The target was a porin from Alteromonadales.

Target sequence: MKKHAFLLGLSLLSSTVLADNYNTQVDFDYLTVDDFDIIKLEGTYYFDSVTTDNTAWAEAAFMGRNNSASVSYLDFDGAAYALTLGGDYFYNDIFVGLDVTYTDTDYGSSDTNVSGEVGYFFAQNWLVSISGNDEDFSDSLALNTKYIATLADEAFINLEASFLNDDNDFTAAADYYWTAQSSVGVDLSTEDGYNFGLSAQHFFTPAISARLGYMSLDDDDAIVIGLSGRF

Starting nanobody, numbered sequentially along the chain: QVQLVESGGGLVQPGGSLRLSCAASGISFITLMSGWYRQAPGKQRELVARSISEDNKYYADSVKGRFTISRDNDKSTVYLQMNSLKPEDTAVYYCNILYTLSSSLRVSESWGQGTQVTVSS

The two are predicted to dock like this:
Amino acid sequence: MKKHAFLLGLSLLSSTVLADNYNTQVDFDYLTVDDFDIIKLEGTYYFDSVTTDNTAWAEAAFMGRNNSASVSYLDFDGAAYALTLGGDYFYNDIFVGLDVTYTDTDYGSSDTNVSGEVGYFFAQNWLVSISGNDEDFSDSLALNTKYIATLADEAFINLEASFLNDDNDFTAAADYYWTAQSSVGVDLSTEDGYNFGLSAQHFFTPAISARLGYMSLDDDDAIVIGLSGRF
Amino acid sequence: QVQLVESGGGLVQPGGSLRLSCAASGISFITLMSGWYRQAPGKQRELVARSISEDNKYYADSVKGRFTISRDNDKSTVYLQMNSLKPEDTAVYYCNILYTLSSSLRVSESWGQGTQVTVSS
Repeated sequence: MKKHAFLLGLSLLSSTVLADNYNTQVDFDYLTVDDFDIIKLEGTYYFDSVTTDNTAWAEAAFMGRNNSASVSYLDFDGAAYALTLGGDYFYNDIFVGLDVTYTDTDYGSSDTNVSGEVGYFFAQNWLVSISGNDEDFSDSLALNTKYIATLADEAFINLEASFLNDDNDFTAAADYYWTAQSSVGVDLSTEDGYNFGLSAQHFFTPAISARLGYMSLDDDDAIVIGLSGRF
Repeated sequence: QVQLVESGGGLVQPGGSLRLSCAASGISFITLMSGWYRQAPGKQRELVARSISEDNKYYADSVKGRFTISRDNDKSTVYLQMNSLKPEDTAVYYCNILYTLSSSLRVSESWGQGTQVTVSS
């Protein structure tokens, strides 16, 4: 749903101090569709502490423009896996993201893909970016935007949209935070084979959150369950 | 976006064989699951064969032992080898895949337009 790290969870075994600030996020996600299961584990390290003051907690790293490095592992029901190393870098109003993904399949094929994103903040809460990857450079070019509005004390809305050069596909997403800790969201796409998605997220503590997602596909439905820890 | 094109259908006598092909094209993607479905006139579409991996395949009882699903990831093509064909195998055959465009949890489906298989007794 969201292109950014919050759909991409990982967890690690460690003792944590439960505080508003954090330097590490670990996310775990499980997706199931028609007896096919995907597991994702992701760890993100923020070089400067992320603060959650005056923002939706799930959006804190974006609002604070926190530089990060990440590693993720995807297992596609034992038939393939993908390992991704990523980095996000902010300098003044410029954003640069880079991901390198290695994928290996049961049929013996493997591949390495490099994806990049460059963006500019037109306001503290508004990013516009261009992204692409090395394997389908022209077709993978996308124009992206993310905007977060404060609606009231501890109420927020996140708006995202992307326009993909391939077939001129358009996606849009909105997340409504009725508190800093809780949200529901919806996403839509003109991409064939994907109808819409629904999501919910809640922080039980500053350090522990859960996600629930639903995707409507042409003839199938997918369910996503996620957990995150912050240290 | 991933597009699928089926080929290999046609008219065949009972006991004959056909090999259906489903070629996938589009932006870089990872195939998660592939399958063949069929729909006879006036009937609901039914799953014929499905593959997650070489060691994880499903076949409907009516085709087990006669049909074989396979794929060639280098050619982005899914195959259905149909042997010992019977008149009740007459239908439009559709391929589909479940895929992701990158190493993400977003999944999508793609369907072909179908190819006619007719087994004339």

All structures and effects on binding were computed from a model's assessment of the predicted interface, and none was measured.

The first candidate carried Glu54Gly in CDR2, where the glutamate had rested against target Tyr107. The mutation was computed to be favorable and was kept. Gly54 only grazed the tyrosine, while binder Met33 gained contacts with target Val33, Asp34 and Phe36. Shedding a negative charge near an acidic target, or making the loop more flexible, may have helped.

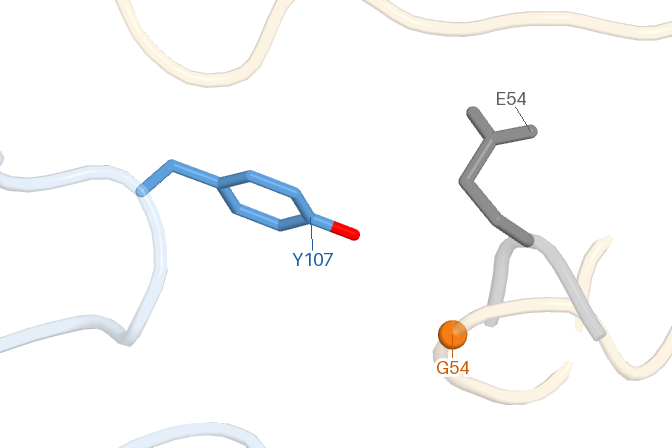
Glu54Gly beside target Tyr107, with the old binder overlaid on the new pose (old side chain gray, new residue orange, target residues blue). These views use one predicted model apiece and draw its polar contacts as dashes; some don't hold up in repeat predictions, and the text doesn't count them.

The next candidate combined Leu101Val, Ser102Asn and Arg106Gly in CDR3. Leu101 had no stable partner, Ser102 touched target Thr103, and Arg106 engaged target Ser189, Glu191 and Tyr194. The set was computed to be strongly unfavorable and was dropped. Asn102 hydrogen-bonded to Thr103, but Gly106 held nothing. Losing the arginine's salt bridge to Glu191 was a plausible cause, though not tested alone.

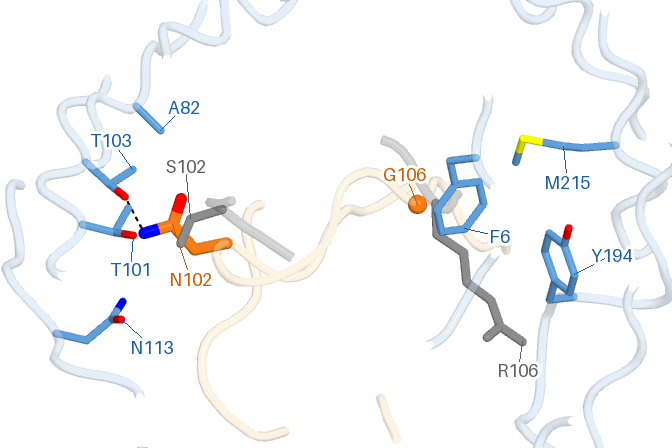
Ser102Asn and Arg106Gly, with target residues including Thr103 and Tyr194.

Met33Arg in CDR1 was tried with Lys57Ile in CDR2 and Ser108His in CDR3. Met33 lay against target Val33, Asp34 and Phe36, Lys57 had no lasting contact, and Ser108 skimmed the target near Gly193. The computed effect was neutral, so none was retained. Arg33 formed salt bridges with target Asp34, Asp219 and Asp220, perhaps offsetting the lost nonpolar packing.

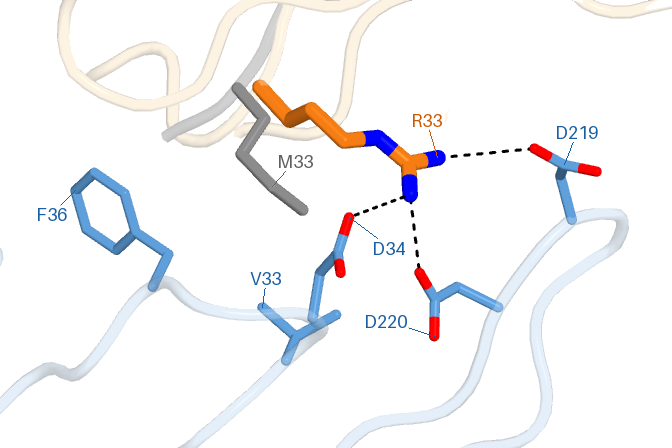
Met33Arg among target Val33, Asp34, Phe36, Asp219 and Asp220.

Ile30Gly removed a CDR1 side chain that lay against target Phe76 and Thr103. Computed to be strongly unfavorable, it was discarded. Gly30 merely brushed target Tyr107, and binder Phe29 took up the vacated contacts, apparently without replacing the isoleucine's hydrophobic fit.

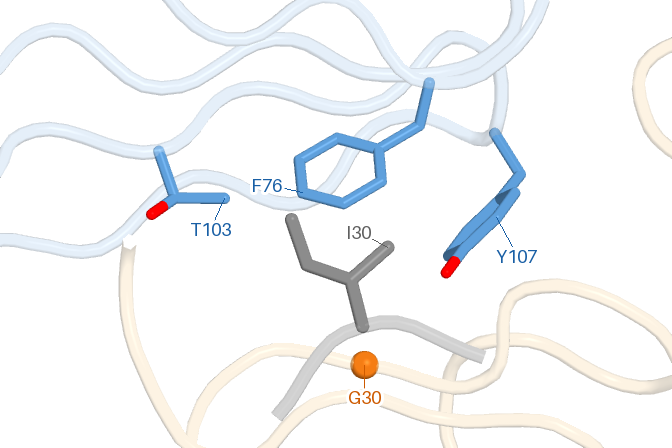
Ile30Gly with target Phe76, Thr103 and Tyr107.

Met33Ile replaced the methionine beside target Val33, Asp34 and Phe36, and Ser103Gly trimmed a CDR3 residue lying loosely near target Lys40 and Leu74. The pair was computed to be favorable and joined Gly54 in the best design so far. Ile33 retained Val33 and Phe36 as partners, and Gly103 remained in light contact. Either a branched side chain on this nonpolar patch or an easier CDR3 turn could have explained the gain.

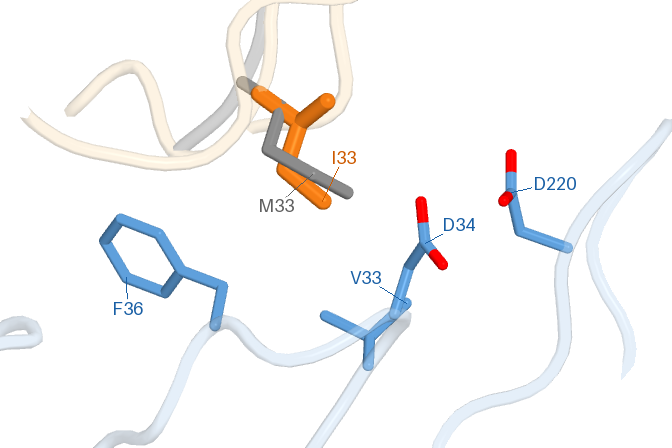
Met33Ile with target Val33, Asp34, Phe36 and Asp220.

Thr100Trp and Arg106Met followed in CDR3, where Thr100 touched target Phe76 and Arg106 engaged target Ser189, Glu191 and Tyr194. This candidate was computed to be highly unfavorable and was set aside. Trp100 spread over target Leu74, Phe76 and Ala82, while Met106 kept only Tyr194. The cost may have come from the lost polar bonds, the tryptophan's bulk, or both.

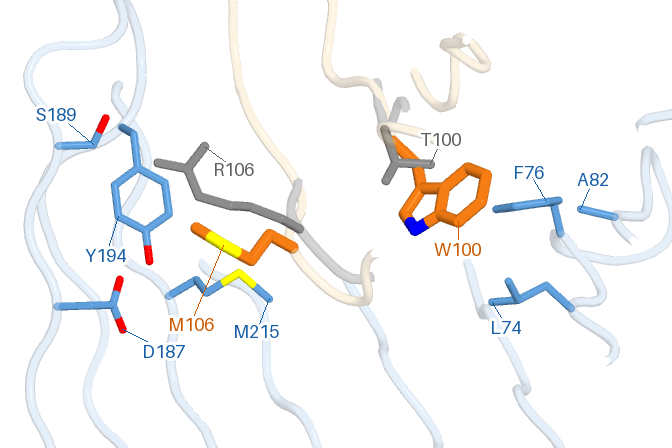
Thr100Trp and Arg106Met, with target residues including Leu74, Phe76, Ser189 and Tyr194.

In CDR2, Ser53Val replaced a serine that hydrogen-bonded to target Asp77. On its own it was computed to be strongly unfavorable, and the serine stayed. Val53 instead met target Phe36, Ala79 and Tyr107, and binder Ile33 lost touch with target Val33. The new nonpolar contacts seemed a poor exchange for a small hydroxyl group paired with a carboxylate.

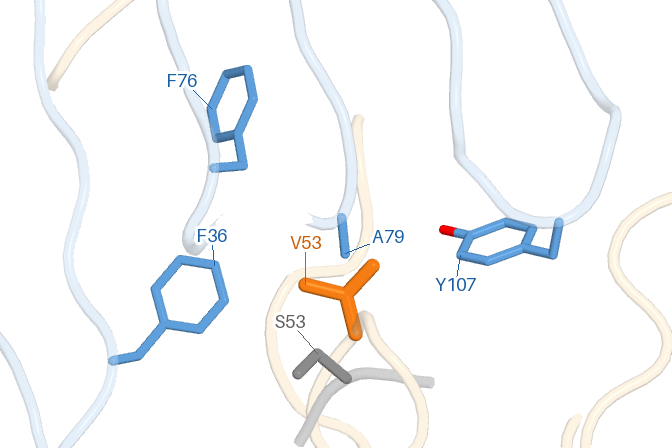
Ser53Val near target Phe36, Phe76, Ala79 and Tyr107, with the old binder overlaid on the new pose.

Ile33Tyr and Thr100Trp enlarged residues that touched target Val33 and Phe36, and target Phe76, respectively. Together they were computed to be highly unfavorable, and neither was kept. Tyr33 hydrogen-bonded to target Asp220 but left Val33, and Trp100 again covered target Leu74, Phe76 and Ala82. The tryptophan's presence in both setbacks cast suspicion on its size without isolating it.

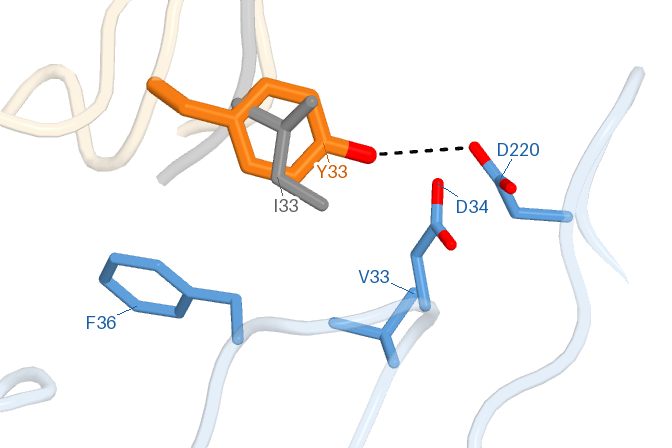
Ile33Tyr with target Val33, Asp34, Phe36 and Asp220.

Another candidate paired Arg50Met in CDR2 with Leu105Phe in CDR3. Arg50 formed salt bridges with target Asp34 and Asp220, and Leu105 nestled among the target's strand residues Asp29, Leu31, Ile38, Lys40 and Leu74. The combination was rejected after being computed to be strongly unfavorable. The nanobody could not be placed reliably, so lost charge pairing and crowding at the leucine site remained conjectures.

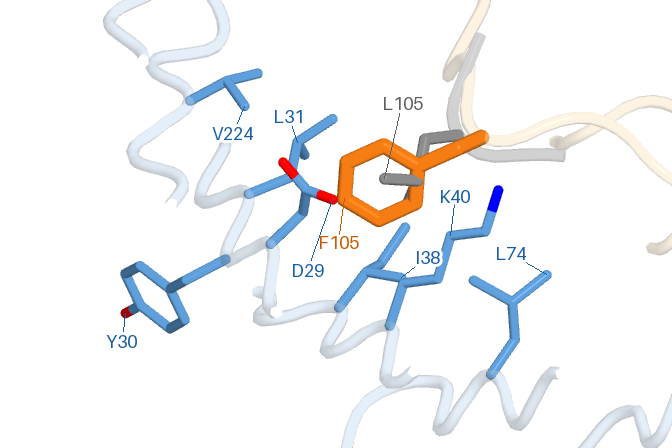
Leu105Phe, with target residues including Leu31, Ile38, Lys40 and Leu74.

Ile27Val shortened a CDR1 side chain lying against target Asp136. It made essentially no computed difference and was not adopted. Valine kept the same contact, suggesting that the extra carbon contributed little.

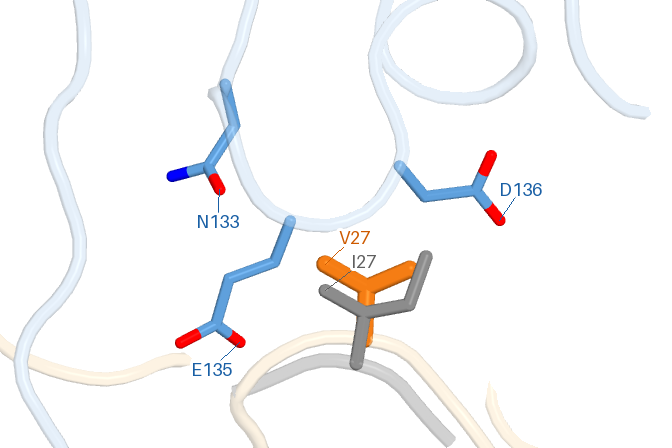
Ile27Val near target Asn133, Glu135 and Asp136.

Ile52Tyr in CDR2 came with Ser102Pro and Glu109Asn in CDR3. Ile52 touched target Asp35 and Phe36, Ser102 hydrogen-bonded to target Asn113, and Glu109 bonded to the target backbone but lay close to the acidic Asp218 and Asp220. Computed to be favorable, this candidate became the best design so far. Tyr52 hydrogen-bonded to target Asp34, Pro102 rested on target Thr101 and Asn113, and Asn109 bonded to the backbone of target Gly193. Relief of charge repulsion and the tyrosine's new bond were plausible contributors, but their shares could not be separated.

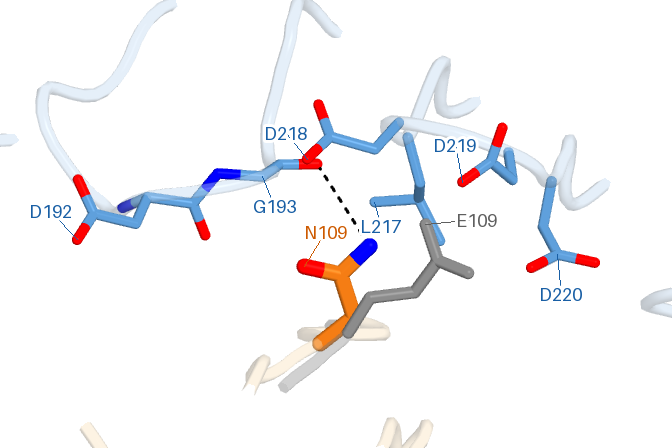
Glu109Asn, with target residues including Gly193, Asp218, Asp219 and Asp220.

Leu32Phe altered a CDR1 residue set against target Phe36, Ile38 and Phe76, while Ser108Gly removed a hydroxyl from a residue hydrogen-bonded to target Glu191. The result was computed to be strongly unfavorable and was not carried forward. Phe32 exchanged Phe76 for target Val33, and Gly108 had no stable partner. Poorer fit of the ring or the missing hydrogen bond could have been responsible.

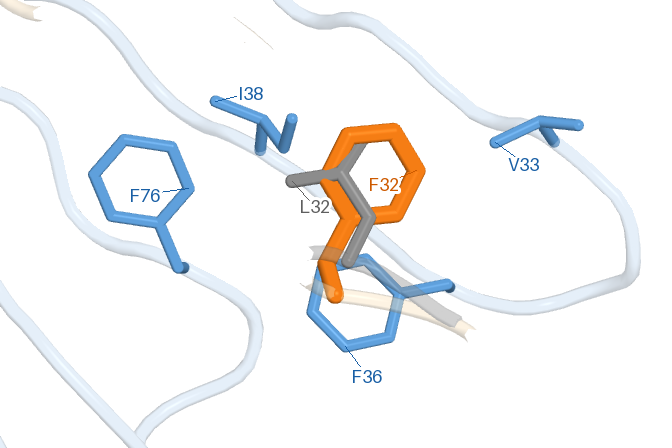
Leu32Phe with target Val33, Phe36, Ile38 and Phe76.

Tyr52Ile, Gly54Glu and Pro102Ser restored starting residues. Tyr52 had engaged target Asp34 and Asp35, Gly54 lacked a regular partner, and Pro102 touched target Thr101 and Asn113. The reversion was computed to be unfavorable, leaving the best design so far unchanged. Ile52 stayed beside the aspartates without the hydrogen bond, Glu54 found no partner, and Ser102 met target Thr103. Because binder Asn109 was still present, at least one of the replaced residues appeared to help in its own right.

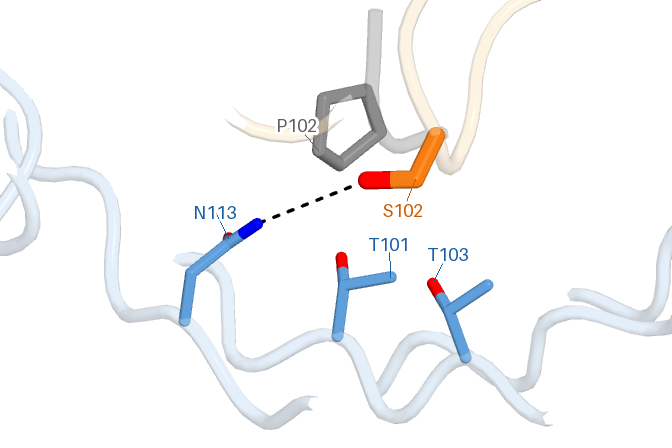
Pro102Ser with target Thr101, Thr103 and Asn113.

Ile33Lys and Asn109Gly changed the residues facing target Val33 and Phe36, and target Gly193, respectively. This pair was computed to be highly unfavorable and was dropped. Lys33 formed salt bridges with target Asp34 and Asp220, while Gly109 lost the hydrogen bond to Gly193. Since arginine at binder position 33 had been tolerated in another background, positive charge alone was an unconvincing explanation, and the glycine may have contributed.

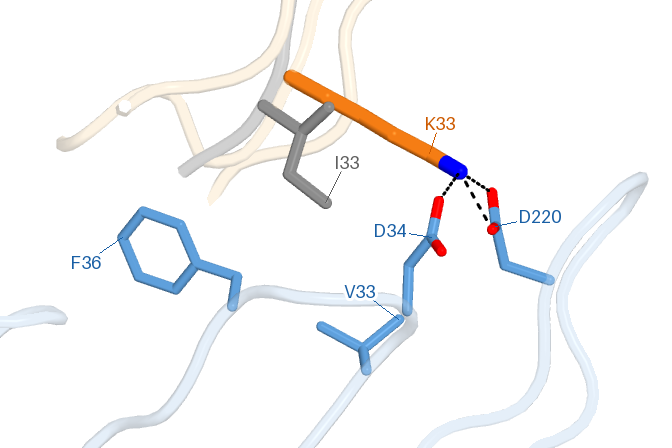
Ile33Lys with target Val33, Asp34, Phe36 and Asp220.

Leu32Thr and Tyr52Trp replaced the leucine against target Phe36, Ile38 and Phe76 and the tyrosine bonded to target Asp34. They were computed to be strongly unfavorable and were not kept. The nanobody shifted on the target, with Thr32 scarcely reaching Phe36 and Trp52 leaning on that ring instead of bonding to Asp34. Both reduced hydrophobic contact and the lost bond may have mattered.

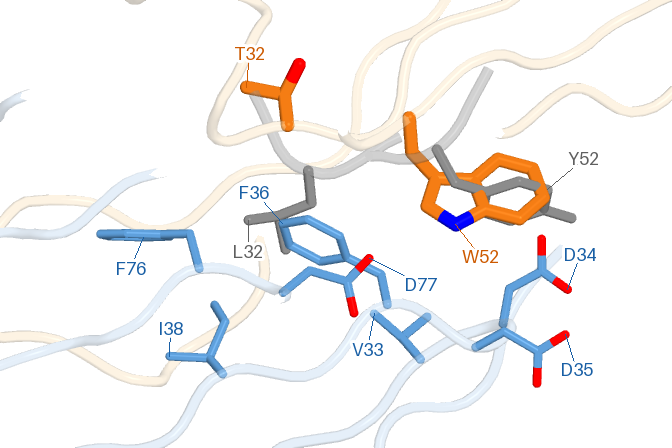
Leu32Thr and Tyr52Trp, with target residues including Asp34, Phe36, Ile38 and Phe76.

The best design overall carried Met33Ile, Ile52Tyr, Glu54Gly, Ser102Pro, Ser103Gly and Glu109Asn. It was computed to be far more favorable than the starting nanobody, and its interface was predicted with confidence.

Final sequence: QVQLVESGGGLVQPGGSLRLSCAASGISFITLISGWYRQAPGKQRELVARSYSGDNKYYADSVKGRFTISRDNDKSTVYLQMNSLKPEDTAVYYCNILYTLPGSLRVSNSWGQGTQVTVSS

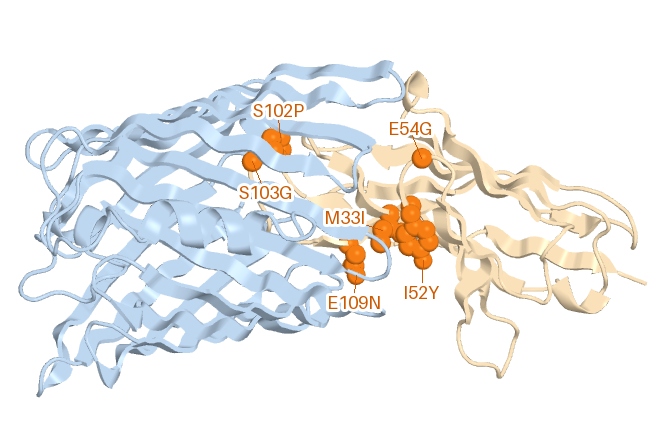
The final complex, with the target pale blue, the binder pale orange and side chains differing from the start as orange spheres.

Overall, the predictions favored medium-sized aliphatic side chains on the target's nonpolar strands. Binder Ile30, Leu32 and Ile33 covered the patch around target Val33, Phe36 and Phe76, while binder Leu105 and Val107 lay around target Leu31. Toward the surrounding acidic residues, they favored positive charges and hydrogen-bond donors: binder Arg50 and Tyr52 at target Asp34, binder Ser53 at target Asp77, and binder Arg106 and Ser108 at target Glu191. Glycine was preferred to glutamate at binder position 54, and the favorable combinations included Pro102, Gly103 and a neutral Asn109.

The clearest changes to avoid, each tested alone, were stripping the side chain from binder Ile30 and replacing Ser53 with nonpolar valine. Combined mutations also argued, less directly, against losing Arg50 or Arg106 and against large aromatic rings at binder positions 32, 33, 100 and 105. The predictions favored a close fit with polar bonds intact over added bulk.